# Mutating a nanobody against a KIB1-4 beta-propeller protein

The surface this nanobody covers is a patch of strands and loops where hydrophobic side chains lie among lysines and acidic residues. It belongs to a KIB1-4 beta-propeller domain-containing protein from Brassicaceae, and the sequence used may be one domain of it.

Target: MQRSTTLESAKAMHSTLIQRPKTGSPLLMLSSEKDGCRCNSVYNPEDGRVYEPKSDFSGYRFLGSSGKWFLVVDSRMKLYIIDVFSEKRIELPPLESFKGSLFKILRDGEENVKHMQMADNDPFRDEFPHAAEDLRGRLWVEDKNGNYVVVWQFEKNQFLGFCRTGDDHYREIPTQLEVQRELRGLYDMVLKGYNLYVFATREFIRHLDLSGQDEDGFKDVSEKHRLPMWMPRLTMKERC

Starting nanobody: EVQLVESGGGLVQAGGSLRLSCVASGITIKNRAMAWYRQPPGNERDWVATIAKYRTMYADSVKGRFTVSRDNAKNTLYLQMNSLEPEDTATYYCWDFWDEIWGQGTLVTVSS

All structures and binding effects described here are computed, not measured. Numbering runs sequentially along each chain rather than by an antibody scheme. Each mutant is compared with its parent, the best design so far, and CDR1, CDR2 and CDR3 are the nanobody's binding loops.

## Tryptophan 98 to glutamine

Changing tryptophan 98 to glutamine in CDR3 is predicted to be harmless, but brings no gain and is not kept. The indole lies against target Phe98, Lys99 and Gly100. Glutamine gives up that packing but hydrogen-bonds to the backbone of target Gly100 and Phe103, which may compensate.

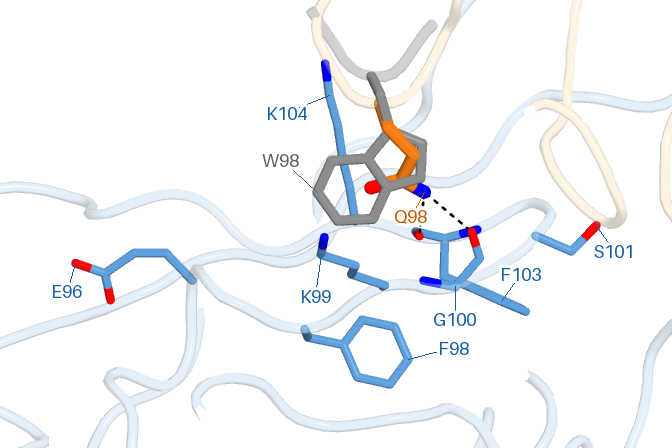
Tryptophan 98 (gray) to glutamine (orange), with target residues in blue, including Phe98, Gly100 and Phe103. Dashes in these pictures mark polar contacts in a single prediction; the text goes by what most predictions agree on, which may be fewer bonds.

## Phenylalanine 97 to leucine

Predicted affinity falls on mutating phenylalanine 97 to leucine. This CDR3 ring contacts target Leu102, Phe103, Lys104, Met116 and Phe124, a largely hydrophobic cluster. The mutant cannot be placed reliably, but leucine plausibly covers too little of that surface.

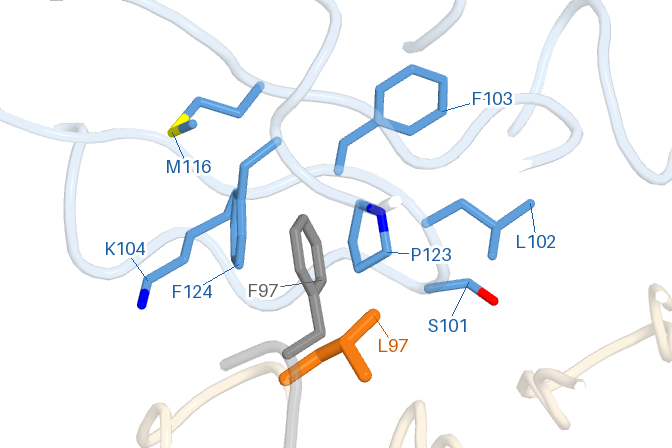
Phenylalanine 97 to leucine, with target Leu102, Phe103, Met116 and Phe124.

## Alanine 52 to methionine

In CDR2, alanine 52 to methionine is predicted to be very harmful. The alanine methyl rests against target Leu102. Methionine is also hydrophobic, yet yields no dependable complex, suggesting that space here is limited.

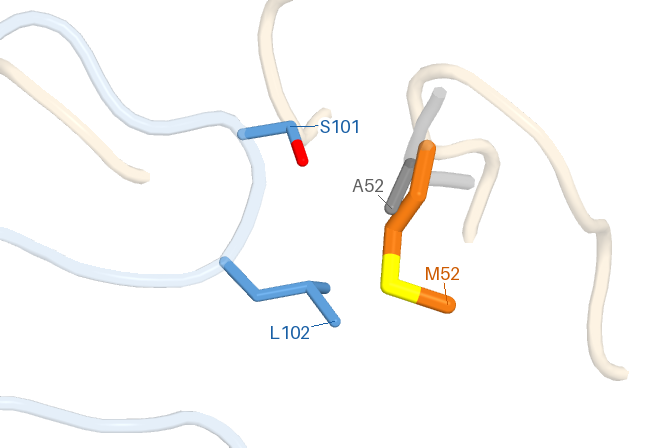
Alanine 52 to methionine, with target Ser101 and Leu102.

## Tryptophan 98 to tyrosine

Mutating tryptophan 98 to tyrosine leaves predicted affinity about level, so the parent stays. Tyrosine loses the hydrogen bond to target Gly100, but keeps the backbone bond to target Lys104 and leans against that residue. The indole appears replaceable.

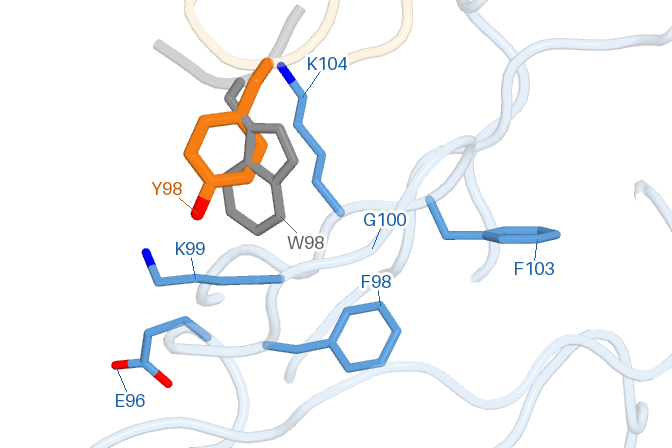
Tryptophan 98 to tyrosine, with target Phe98, Gly100 and Lys104.

## Asparagine 31 to tyrosine

The CDR1 mutation asparagine 31 to tyrosine is predicted to be harmless, without displacing the parent. Asparagine only grazes target Ser101, Glu215 and Asp216. The new ring rests on Glu215, a contact that seems to add little.

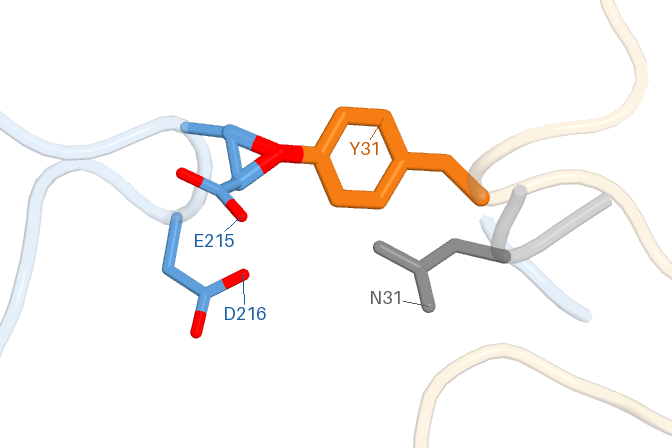
Asparagine 31 to tyrosine, with target Glu215 and Asp216.

## Tyrosine 54 to phenylalanine and phenylalanine 97 to tyrosine

Combining tyrosine 54 to phenylalanine with phenylalanine 97 to tyrosine is predicted to be harmful. One removes a hydroxyl from the CDR2 ring beside target Glu178, and the other adds one at the hydrophobic cluster. Burying a hydroxyl can be costly, but the mutant's placement is uncertain and either change could be responsible.

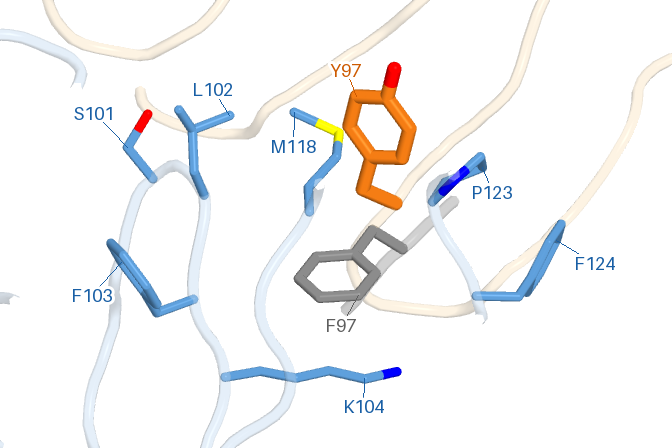
Phenylalanine 97 to tyrosine, with target Leu102, Phe103, Met118 and Phe124.

## Alanine 33 to tryptophan

With alanine 33 to tryptophan in CDR1, predicted affinity falls steeply. Alanine makes only faint contact with target Ser101 and Met118, but faint contact need not mean spare room. No trustworthy arrangement emerges with tryptophan, perhaps because its bulk holds the proteins apart.

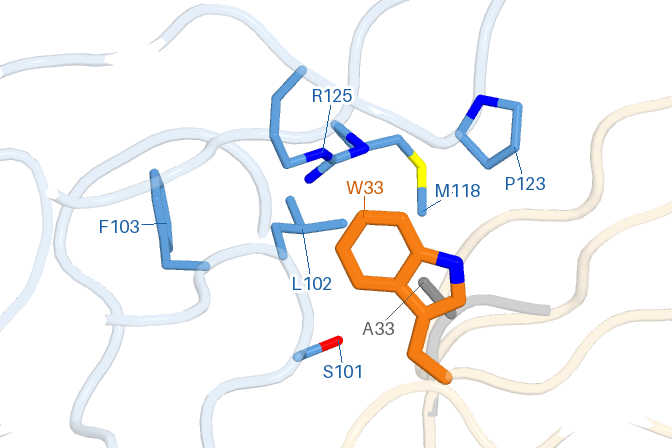
Alanine 33 to tryptophan, with target Ser101, Leu102 and Met118.

## Lysine 53 to asparagine

Changing lysine 53 to asparagine is predicted to be harmful. This CDR2 lysine forms a salt bridge with target Asp216 and a backbone hydrogen bond to target Ser101. The mutant's contacts are uncertain, but a short, neutral amide cannot supply the salt bridge, which probably explains the loss.

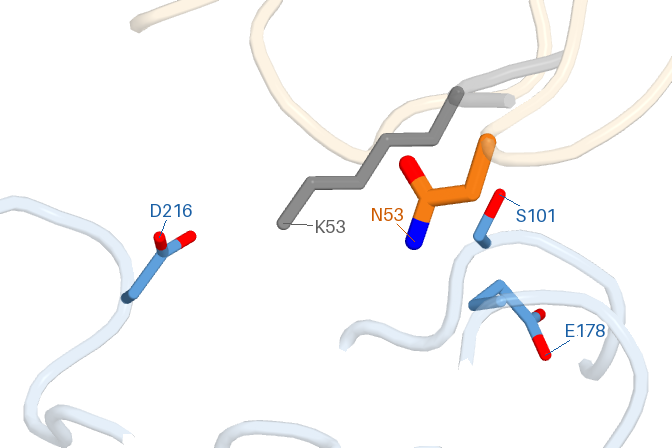
Lysine 53 to asparagine, with target Ser101, Glu178 and Asp216.

## Alanine 52 to isoleucine and glutamate 100 to asparagine

Predicted affinity falls when alanine 52 to isoleucine accompanies glutamate 100 to asparagine. The first adds bulk beside target Leu102, while the second removes the CDR3 charge that pairs with target Lys104. Either could matter, and the modelled complex is too uncertain to distinguish them.

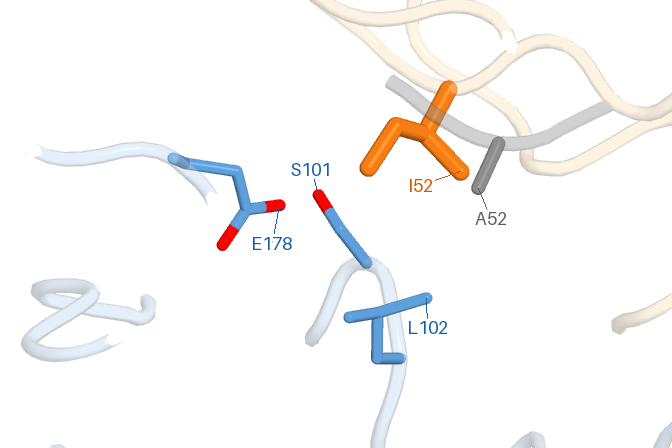
Alanine 52 to isoleucine, with target Ser101, Leu102 and Glu178.

## Tyrosine 54 to tryptophan

Mutating tyrosine 54 to tryptophan is predicted to be helpful. Tyrosine lies against target Glu178. The larger indole keeps that contact and also reaches target Ser101, Glu172 and Pro174, so broader packing is the likely benefit. This mutant replaces the starting design as the parent.

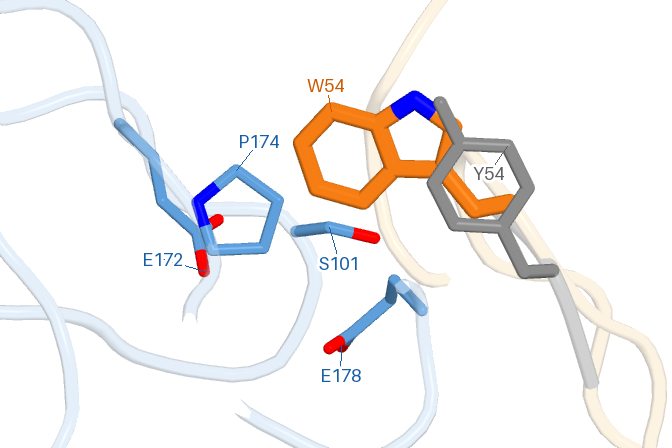
Tyrosine 54 to tryptophan, with target Ser101, Glu172, Pro174 and Glu178.

## Asparagine 31 to glycine and tryptophan 98 to glutamine

With asparagine 31 to glycine and tryptophan 98 to glutamine together, predicted affinity rises. In this parent, Asn31 hydrogen-bonds to target Glu215, whereas glycine merely brushes target Ser101. Nanobody Gln98 retains the hydrogen bonds to target Gly100 and Lys104, while packing shifts from Lys99 and Gly100 to Lys104. Nanobody Arg55 also gains contact with target Glu178.

These contacts do not clearly explain the gain. Glutamine alone is neutral in the starting design, but the parent now differs, so neither mutation earns sole credit. Both are carried forward.

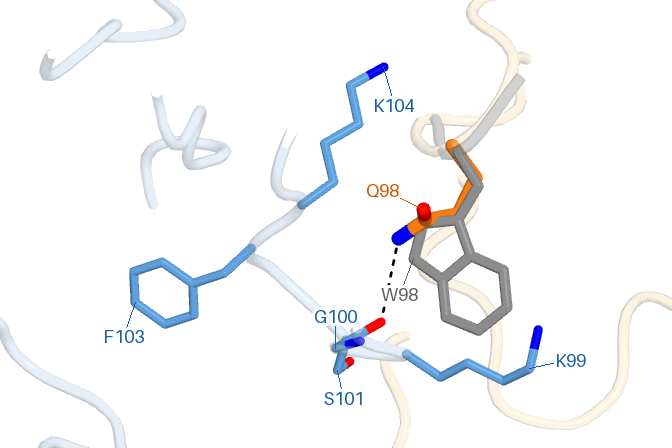
Tryptophan 98 to glutamine, with target Lys99, Gly100 and Lys104.

## Alanine 33 to histidine and arginine 55 to tyrosine

Pairing alanine 33 to histidine with arginine 55 to tyrosine is predicted to be very harmful. Histidine enlarges a side chain that skims target Ser101 and Leu102. Tyrosine replaces a CDR2 arginine that forms a salt bridge with target Asp120 and touches Leu177 and Glu178. With no reliable structure for the mutant, crowding and lost charge both remain possible causes.

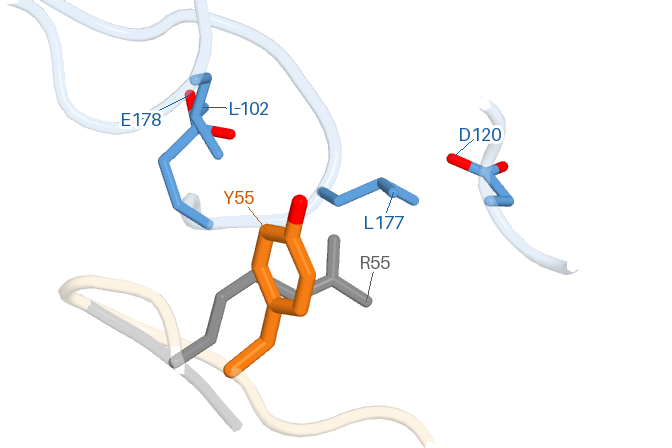
Arginine 55 to tyrosine, with target Asp120, Leu177 and Glu178.

## Phenylalanine 97 to lysine

Predicted affinity falls sharply with phenylalanine 97 to lysine. The parent's ring spans target Leu102 to Lys104 and Met116 to Met118, of which lysine retains only Met118. The salt bridges from nanobody Arg55 to target Asp120 and from nanobody Glu100 to target Lys104 also disappear. A flexible, charged chain seems poorly suited to this largely nonpolar site.

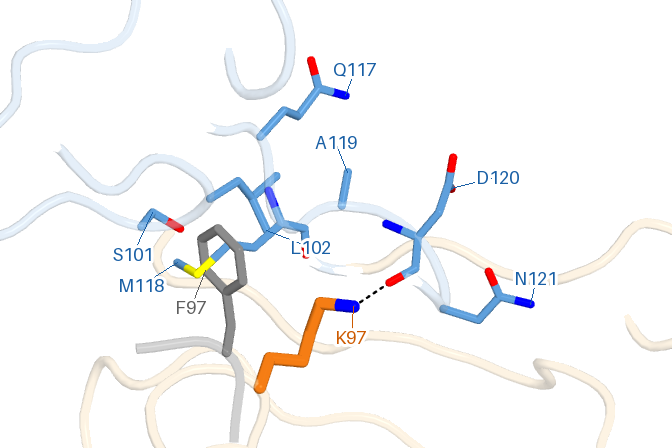
Phenylalanine 97 to lysine, with target Leu102, Gln117, Met118 and Asp120.

## Alanine 52 to isoleucine

On its own, alanine 52 to isoleucine is predicted to be very harmful. Alanine still meets target Leu102 in this parent, and the mutant has no convincing bound arrangement. Both branched isoleucine and flexible methionine fare poorly, pointing to size as the problem.

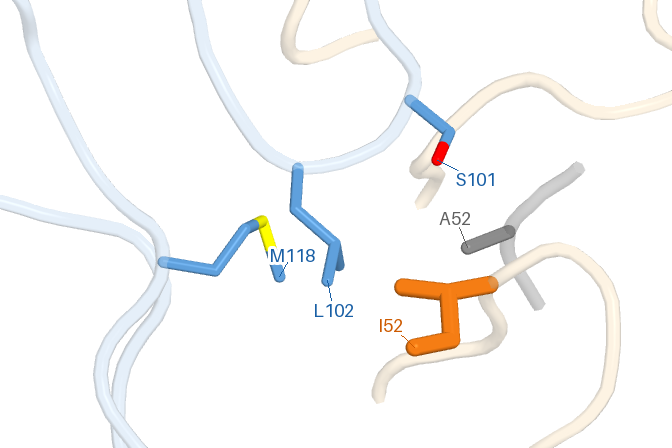
Alanine 52 to isoleucine, with target Ser101, Leu102 and Met118.

## Lysine 53 to arginine

On changing lysine 53 to arginine, predicted affinity rises sharply. Arginine preserves the bonds to target Ser101 and Asp216. It adds a salt bridge with target Glu215, a hydrogen bond to that residue's backbone, and a backbone hydrogen bond to target Glu178. Its broad guanidinium group probably serves the adjacent acids better than lysine's single amine.

Nearby, nanobody Trp54 gains a backbone hydrogen bond to target Glu178. Nanobody Arg55 trades packing against target Leu177 for a bond to its backbone, loses its salt bridge with target Asp120 and approaches the similarly charged target Arg184. The gains apparently outweigh these costs, and the mutation is kept.

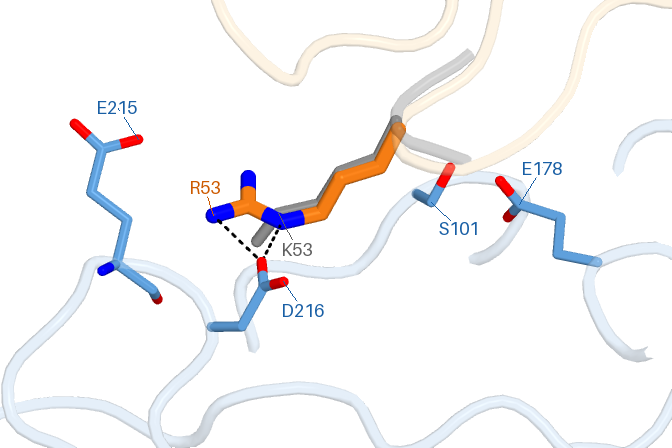
Lysine 53 to arginine, with target Ser101, Glu178, Glu215 and Asp216.

## What this target wants from a binder

The best design carries Gly31, Arg53, Trp54 and Gln98. Its interface is modelled with confidence, and its predicted affinity is far above that of the start.

Final nanobody: EVQLVESGGGLVQAGGSLRLSCVASGITIKGRAMAWYRQPPGNERDWVATIARWRTMYADSVKGRFTVSRDNAKNTLYLQMNSLEPEDTATYYCWDFQDEIWGQGTLVTVSS

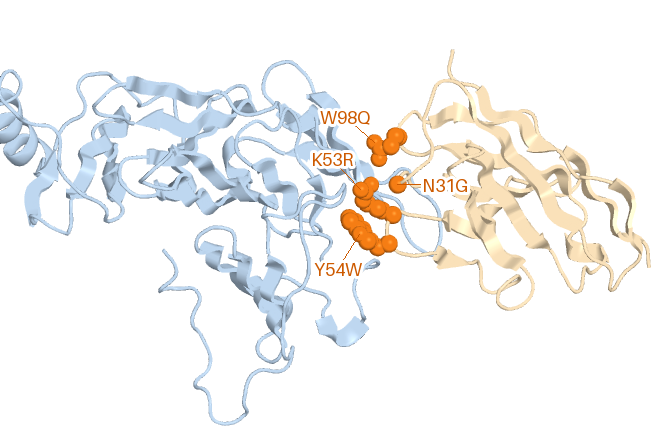
The final complex, with the target pale blue, the nanobody pale orange and side chains that differ from the start as orange spheres.

The predictions favor three anchors on the nanobody: phenylalanine at 97 against the target's Leu102, Phe103 and methionines, arginine at 53 beside target Glu215 and Asp216, and a broad aromatic ring at 54 reaching target Pro174 and Glu178. Nanobody Lys30 and Glu100 add salt bridges, though neither is tested alone.

Nanobody position 98 accepts tryptophan, tyrosine or glutamine, and position 31 is also permissive. By contrast, the predictions favor keeping alanine at 33 and 52. They disfavor bulk at those two positions, a short neutral side chain at 53, and leucine or especially lysine in place of the ring at 97.